# A helical minibinder against a Paraglaciecola DUF6166 protein

The target is a DUF6166 domain-containing protein from Paraglaciecola, and the sequence used here may be one domain of it. Its binding site combines hydrophobic side chains on β-strands with neighbouring loops that offer both nonpolar surface and exposed backbone.

Target sequence: MKILLRKVEGANVALVKQDELSIPEILPTRYDLFQYRGGFSWGYKGSGVKNLGYAIAARMLEDEADISVTAMNLVENILSNLDGEREHTLSHATLKDAILQA

Starting sequence of the 83-residue binder: SEQEEEIERLELIVRLLRKGIRQSKRARKRYKREIRKALRGASPEDRAGAKKLGRGVKALLKRQLRYYKEALRRYKRALRAAQ

The two are predicted to dock like this:
Amino acid sequence: MKILLRKVEGANVALVKQDELSIPEILPTRYDLFQYRGGFSWGYKGSGVKNLGYAIAARMLEDEADISVTAMNLVENILSNLDGEREHTLSHATLKDAILQA
Amino acid sequence: SEQEEEIERLELIVRLLRKGIRQSKRARKRYKREIRKALRGASPEDRAGAKKLGRGVKALLKRQLRYYKEALRRYKRALRAAQ
């Protein structure tokens, strides 16, 4: 599984690609977990980056109790540190490392 | 044989591309609804971000659908040539 962070006509769009043969799918926002409707961001700490962290964590985990901690670890350990003006591809190994370093 | 293996590979690729086209069309319908829903709930400060996200998702899905349709045409031609 990979998370694709893309810039499309000025918008920050996140996709999930489950494997090499799968089609990238839009990563849905999780307003039920983090209520922010301004979209996604990366490269700093704020509501857009937290929104992205929750959306990624919810895709990786089934247990809602772990999602908030995982989302904040993703924000602190990788998402806020990315170049906010560039596109990125986050491998499963990179995501797992960011989660476990808490 | 090598020819039979090539035909089977091309048939698999065509099936995957057809699946991708169906998924892209369904995603476009779904995200139209989700963007409208997000806009109805957005504060004035968040509305610009929600609209920008909607435009980006729409453009990306249109580009993805075009890519898969073009690829499908190429692989269908290759499959016909191999048969």

All structures and outcomes described here are computed predictions, and none has been measured.

At the start, the binder's second helix supplies most of the interface. Its Leu53, Val57, Leu60 and Leu61 cover a hydrophobic patch formed by target Val8, Val13, Leu15 and Ile26. On one flank, binder Asp46 meets the target loop from Tyr36 to Gly38; on the other, binder Gln64 and Tyr68 meet target Pro24 and Ile23. Each round modifies the current lead, meaning the best design so far.

## The hydrophobic patch and its flanking loops

Benchmarked against the starting design, the Leu61 to Gln variant ranks lower for predicted binding. Leucine rests against target Ile26, whereas the glutamine variant cannot be placed reliably. A polar amide is probably a poor partner for that hydrocarbon side chain.

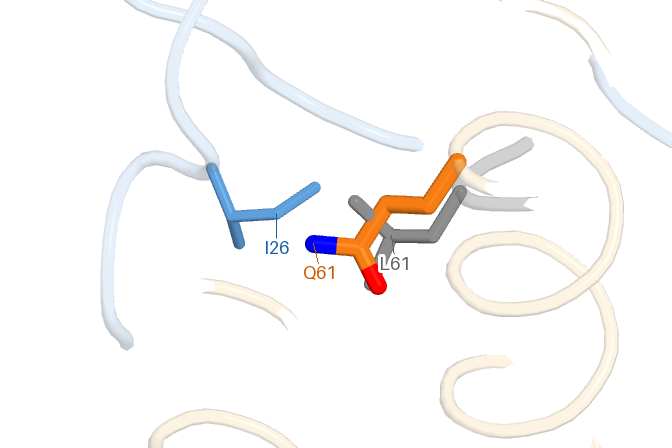
Binder Leu61 to Gln beside target Ile26, with the old side chain gray, the new one orange and the target's residues blue. Throughout, dashed lines are the polar contacts of just the one model drawn; a bond that most other predictions lack is treated as absent in the text.

Replacing Leu53 with Ser also places the design below the start in predicted binding. Leucine contacts target Val13, and the serine variant yields no dependable structure. Serine is presumably too small and polar to cover this surface.

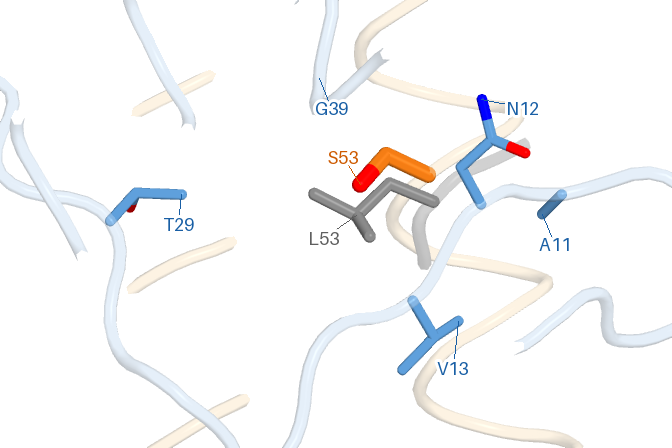
Binder Leu53 to Ser, with target Val13, Thr29 and Gly39.

Relative to the start, Asp46 to Glu greatly strengthens the modelled association, and this variant becomes the current lead. Both acids lie against target Tyr36, Arg37 and Gly38, but glutamate also hydrogen-bonds to the Arg37 backbone. Its extra methylene seems to bring the carboxylate within reach.

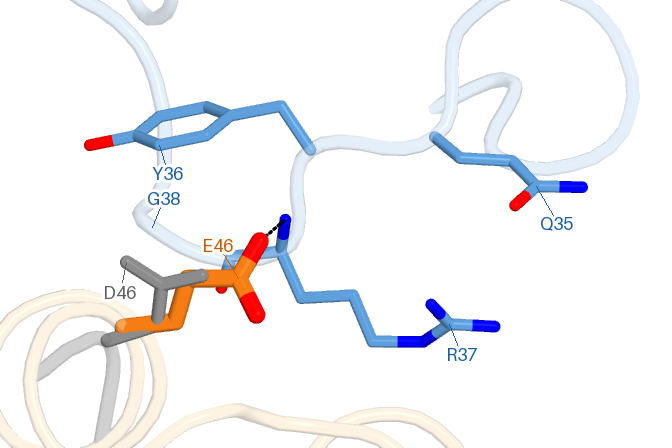
Binder Asp46 to Glu, with target Tyr36, Arg37 and Gly38.

Changing Tyr68 to Glu is expected to leave a weaker binder, so tyrosine stays. The ring leans on target Ile23, which glutamate only grazes. Trading nonpolar surface for a charge beside an isoleucine is the likely cost.

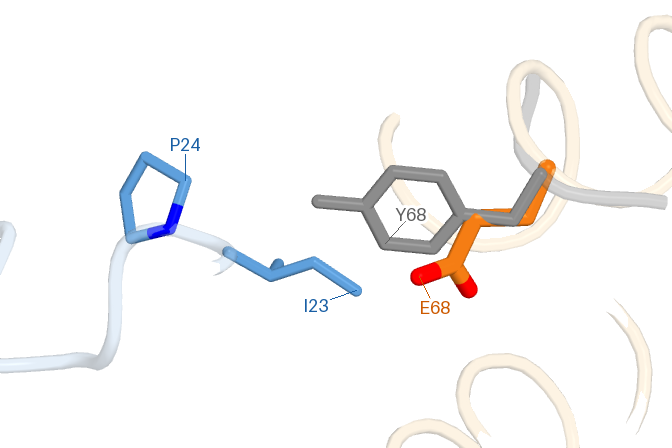
Binder Tyr68 to Glu, with target Ile23 and Pro24.

Versus the current lead, Leu60 to Phe is predicted to bind better, and it is carried forward. Phenylalanine keeps leucine's contacts with target Val8 and Leu15 and extends to Ile26. The larger ring appears to bridge the strand and loop portions of the patch.

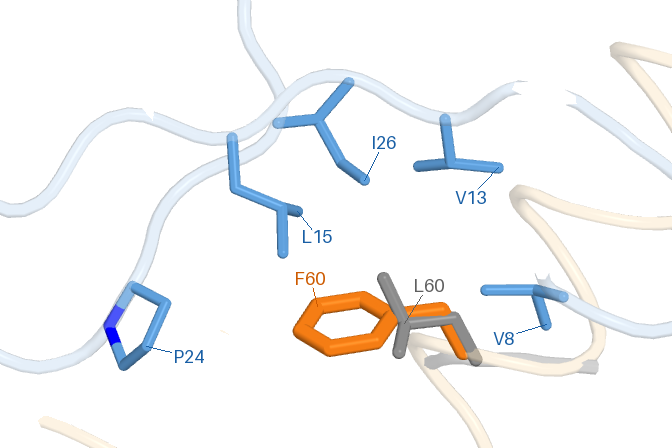
Binder Leu60 to Phe, with target Val8, Leu15 and Ile26.

The next round pairs Arg63 to Asn with Gln64 to His, and it ranks far below the current lead for computed binding. Arg63 only brushes target Val8, and asparagine finds no lasting partner. Histidine settles against target Ile23 but lacks glutamine's hydrogen bond to the Pro24 backbone. That lost bond is a plausible cause, although the two replacements cannot be separated.

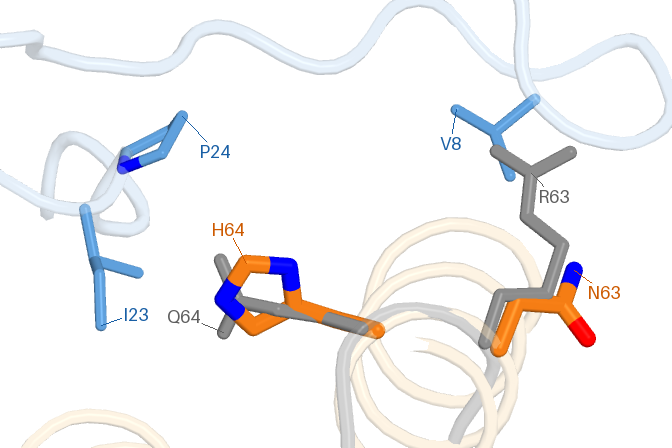
Binder Arg63 to Asn and Gln64 to His, with target Val8, Ile23 and Pro24.

## The target's Arg37 loop

Modelling Glu46 to Asn places it below the current lead. Asparagine still touches target Tyr36 and Gly38, but loses both the packing against Arg37 and the bond to its backbone. Like aspartate, it is shorter than glutamate, which again suggests that reach matters.

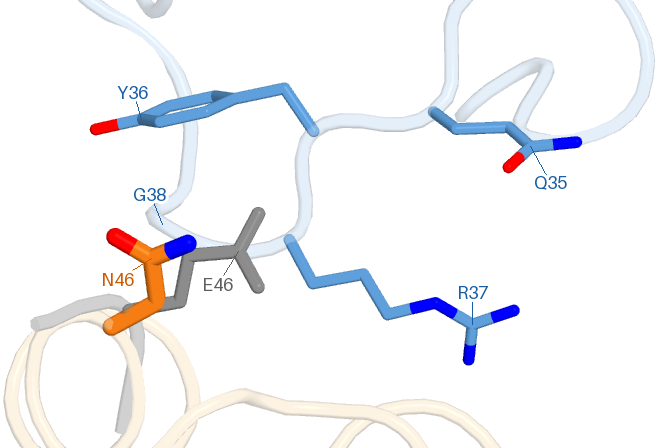
Binder Glu46 to Asn, with target Tyr36, Arg37 and Gly38.

Gly41 to Leu, in the first helix, strengthens the predicted association and joins Glu46 and Phe60 in the current lead. Glycine makes scant contact with target Arg37, while leucine lies against it. Arginine has a long aliphatic stem, which may provide a surface for the added side chain.

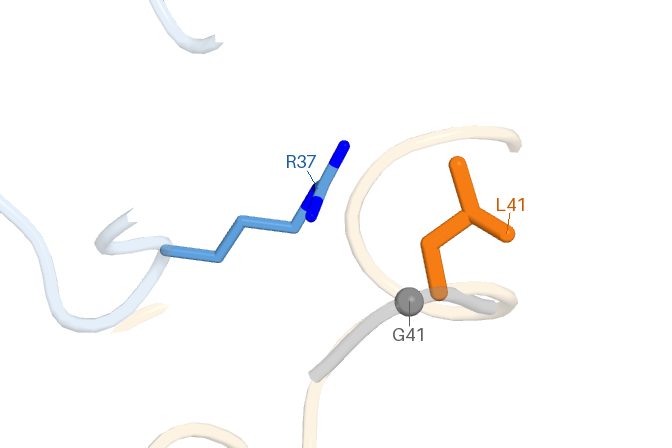
Binder Gly41 to Leu, with target Arg37.

## Around target Ile26 and Arg37

Swapping Leu61 to Met is expected to give a weaker binder. Methionine still contacts target Ile26, and binder Tyr31 gains a hydrogen bond to that residue's backbone, so the contacts do not explain the decline. A flexible, unbranched chain may simply fit less snugly.

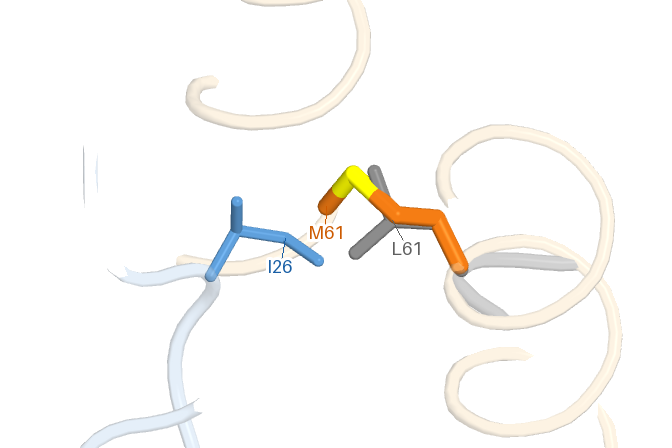
Binder Leu61 to Met, with target Ile26.

Versus the current lead, Leu61 to Tyr is predicted to bind far worse. Contact with target Ile26 persists, but binder Phe60 picks up target Pro24 and binder Leu53 loses target Gly39. These shifts suggest that the bulky ring alters how the helix sits.

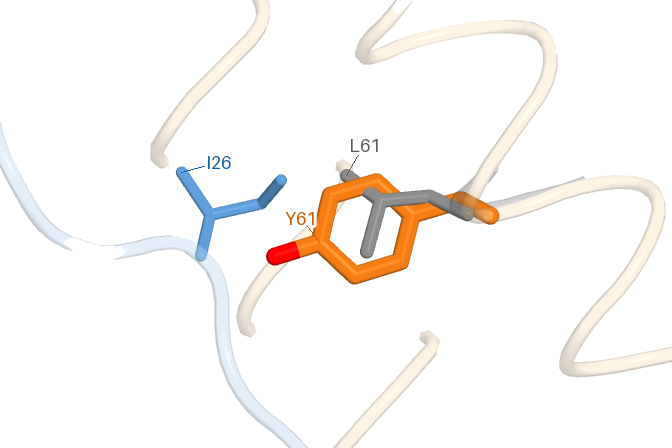
Binder Leu61 to Tyr, with target Ile26.

Benchmarked against the current lead, Ala38 to Glu ranks about equally for predicted binding and is not kept. Alanine sits at the fringe of target Tyr31 and Arg37; glutamate contacts the tyrosine and forms a salt bridge with the arginine. The cost of taking water away from the charges may cancel that gain.

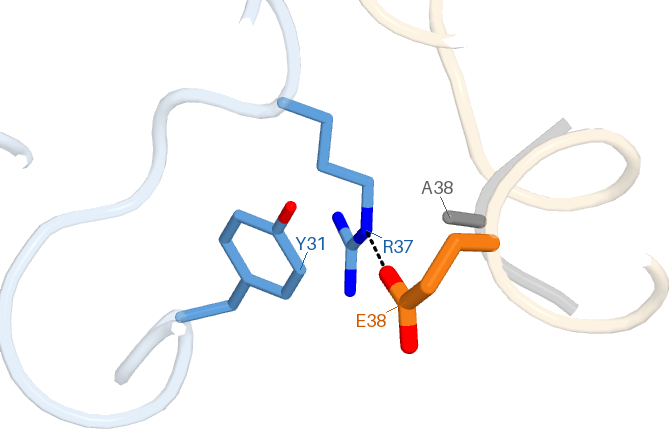
Binder Ala38 to Glu, with target Tyr31 and Arg37.

Combining Ala50 to Ser with Leu53 to Ile puts computed binding below the current lead. Serine, like alanine, hardly engages target Arg37 and Gly38. Isoleucine retains leucine's contact with target Gly39 and adds Val13, so the contacts offer no clear reason. Both new residues favor a helix less than those they replace, which could contribute.

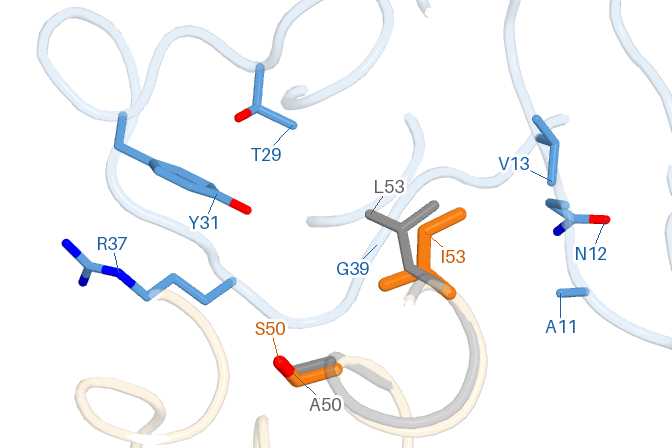
Binder Ala50 to Ser and Leu53 to Ile, with target Val13, Arg37 and Gly39.

Relative to the current lead, Phe60 to Leu together with Tyr68 to Phe greatly weakens the modelled association. Binder position 60 keeps target Val8 and Leu15 but gives up Ile26, while position 68 stays on Ile23. Elsewhere, binder Val57 gains target Val13 and binder Leu53 loses target Gly39. The earlier advantage of Phe60 makes its removal a likely contributor, though position 68 may share the blame.

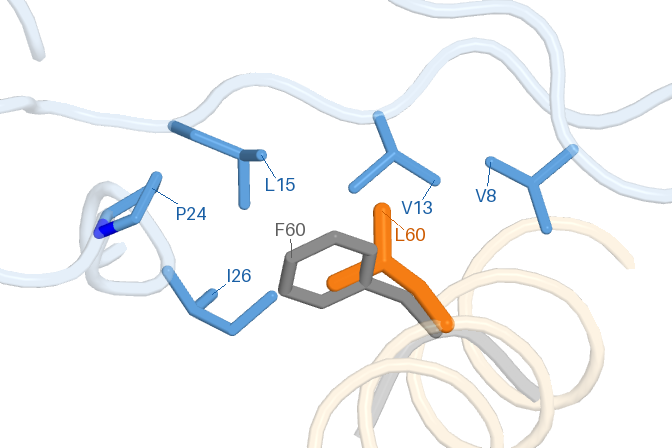
Binder Phe60 to Leu, with target Val8, Leu15 and Ile26.

Changing Leu41 to Asp is expected to leave an about equally good binder, and leucine is retained. Either side chain rests on target Arg37. Since such different residues perform alike, having a side chain there may matter more than its hydrophobicity.

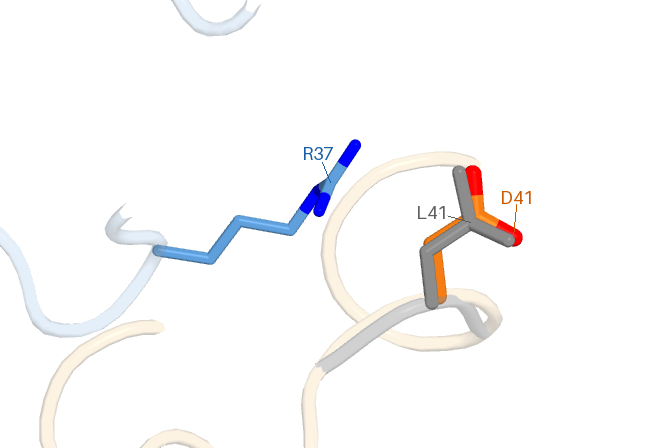
Binder Leu41 to Asp, with target Arg37.

Versus the current lead, Leu61 to Lys is predicted to bind far worse. Lysine still lies on target Ile26, binder Tyr31 gains a hydrogen bond to the Ile26 backbone, and binder Gln64 adds contact with target Ile23. None of this accounts for the loss, which may instead come from placing a charge in the hydrophobic patch.

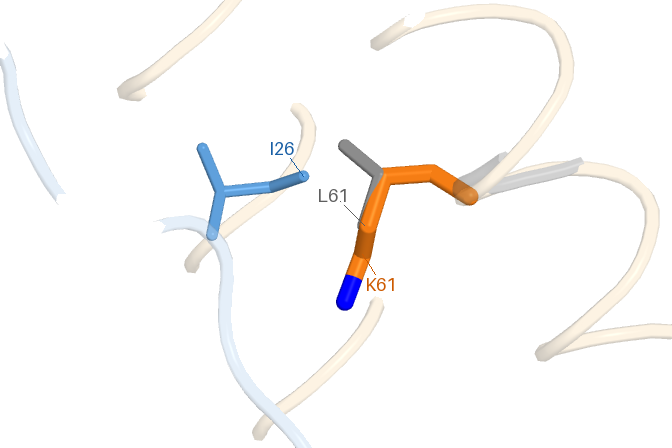
Binder Leu61 to Lys, with target Ile26.

## The rim and the surface near target Gly39

The Gln23 to Arg variant ranks about level with the current lead for computed binding and is not adopted. The binder's glutamine only skims target Ile23 and Glu25, whereas arginine forms a salt bridge with Glu25; binder Leu16 also meets target Leu21. An ion pair at the rim probably gains little because water competes for both partners.

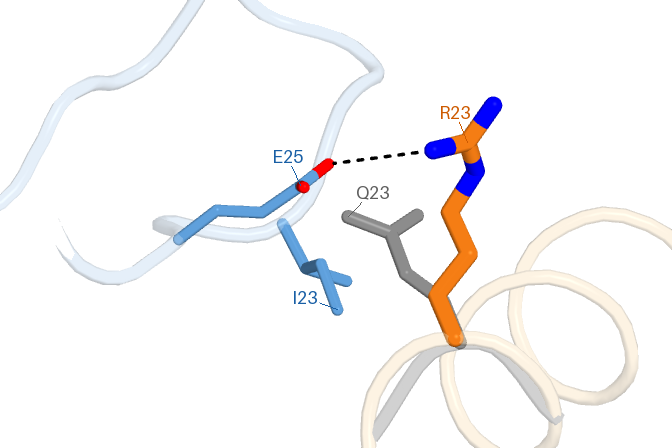
Binder Gln23 to Arg, with target Ile23 and Glu25.

Modelling Leu53 to Tyr together with Tyr68 to Leu places the pair above the current lead, and both are carried forward. Where Leu53 contacts target Gly39, tyrosine spreads across Thr29, Gly39 and Phe40. Leu68 preserves the contact with target Ile23, and binder Leu16 gains target Leu21. The broader aromatic footprint is an attractive explanation, but neither replacement is tested alone.

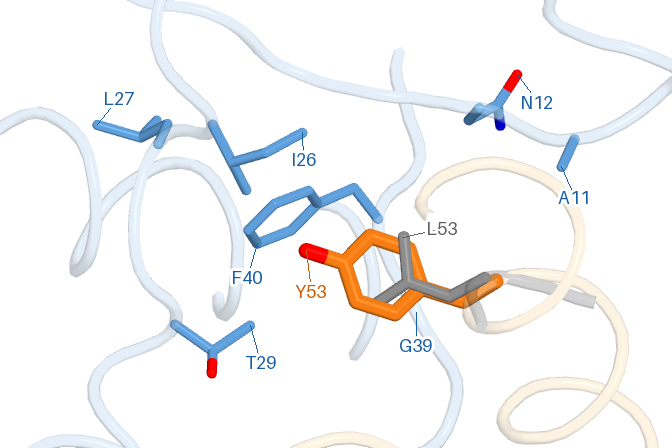
Binder Leu53 to Tyr, with target Thr29, Gly39 and Phe40.

Relative to this new lead, Lys52 to Ala leaves the predicted association about the same, so lysine stays. Lysine lies along target Gly10 and Ala11 and hydrogen-bonds to the Gly10 backbone, while alanine scarcely reaches Ala11. Those interactions seem to add little, perhaps because ordering a flexible lysine has its own cost.

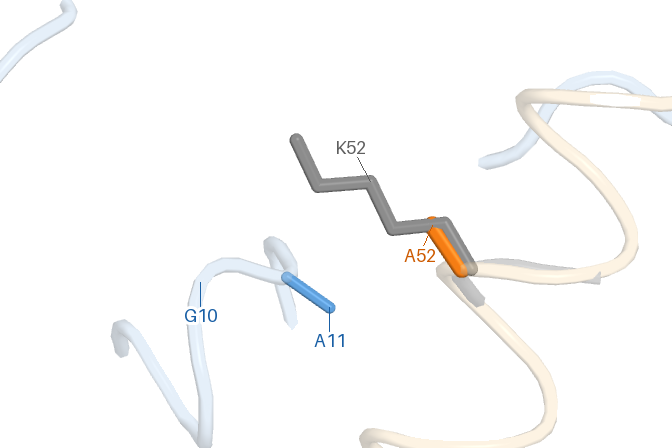
Binder Lys52 to Ala, with target Gly10 and Ala11.

Swapping Ala50 to Tyr and Tyr53 to Val is expected to leave a much weaker binder. Tyr50 makes fuller contact with target Arg37 than alanine does, but Val53 loses target Thr29 and Phe40 and only just reaches Gly39. Binder Glu46 also loses target Tyr36. The smaller residue at 53, crowding by the ring at 50, or both could be responsible.

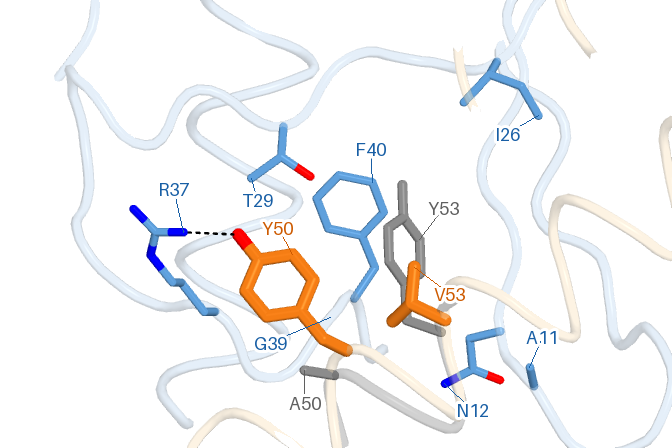
Binder Ala50 to Tyr and Tyr53 to Val, with target Thr29, Arg37, Gly39 and Phe40.

## The whole interface

The best design overall carries Gly41 to Leu, Asp46 to Glu, Leu53 to Tyr, Leu60 to Phe and Tyr68 to Leu. It ranks far above the start for predicted binding, and its interface is modelled with confidence.

Final sequence: SEQEEEIERLELIVRLLRKGIRQSKRARKRYKREIRKALRLASPEERAGAKKYGRGVKAFLKRQLRYLKEALRRYKRALRAAQ

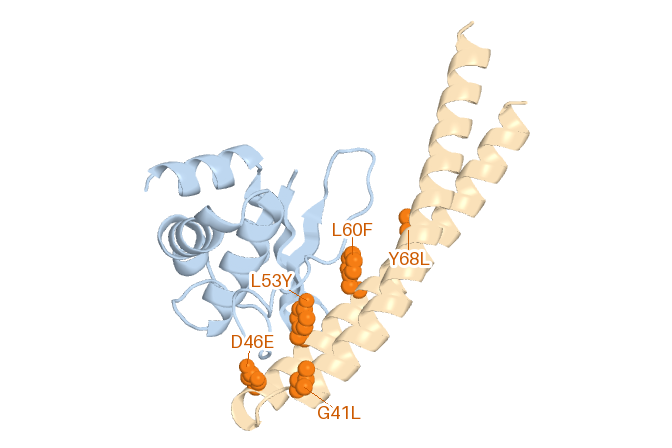
The final complex, with the target pale blue, the binder pale orange and the side chains that differ from the start as orange spheres.

The predictions favor a closely fitted hydrophobic centre around target Ile26, which binder Tyr31, Val57, Phe60 and Leu61 all contact. Phenylalanine is preferred to leucine at 60, while leucine at 61 outranks glutamine, methionine and especially tyrosine and lysine. Tyrosine at 53 and leucine at 68 are favored as a pair. Serine at 53 and glutamate at 68 are best avoided, and the variants with isoleucine or valine at 53 also rank lower, though each carries a replacement at 50 too.

At the target's loops, the predictions favor glutamate at binder position 46, long enough to bond to the Arg37 backbone, and a side chain such as leucine or aspartate at 41. Binder Gln64, bonded to the target's Pro24 backbone, looks worth keeping, although that evidence comes from a paired replacement. Added salt bridges at the periphery bring no clear predicted gain, so the priorities are a good fit over the hydrophobic patch and enough reach to meet the loop backbone.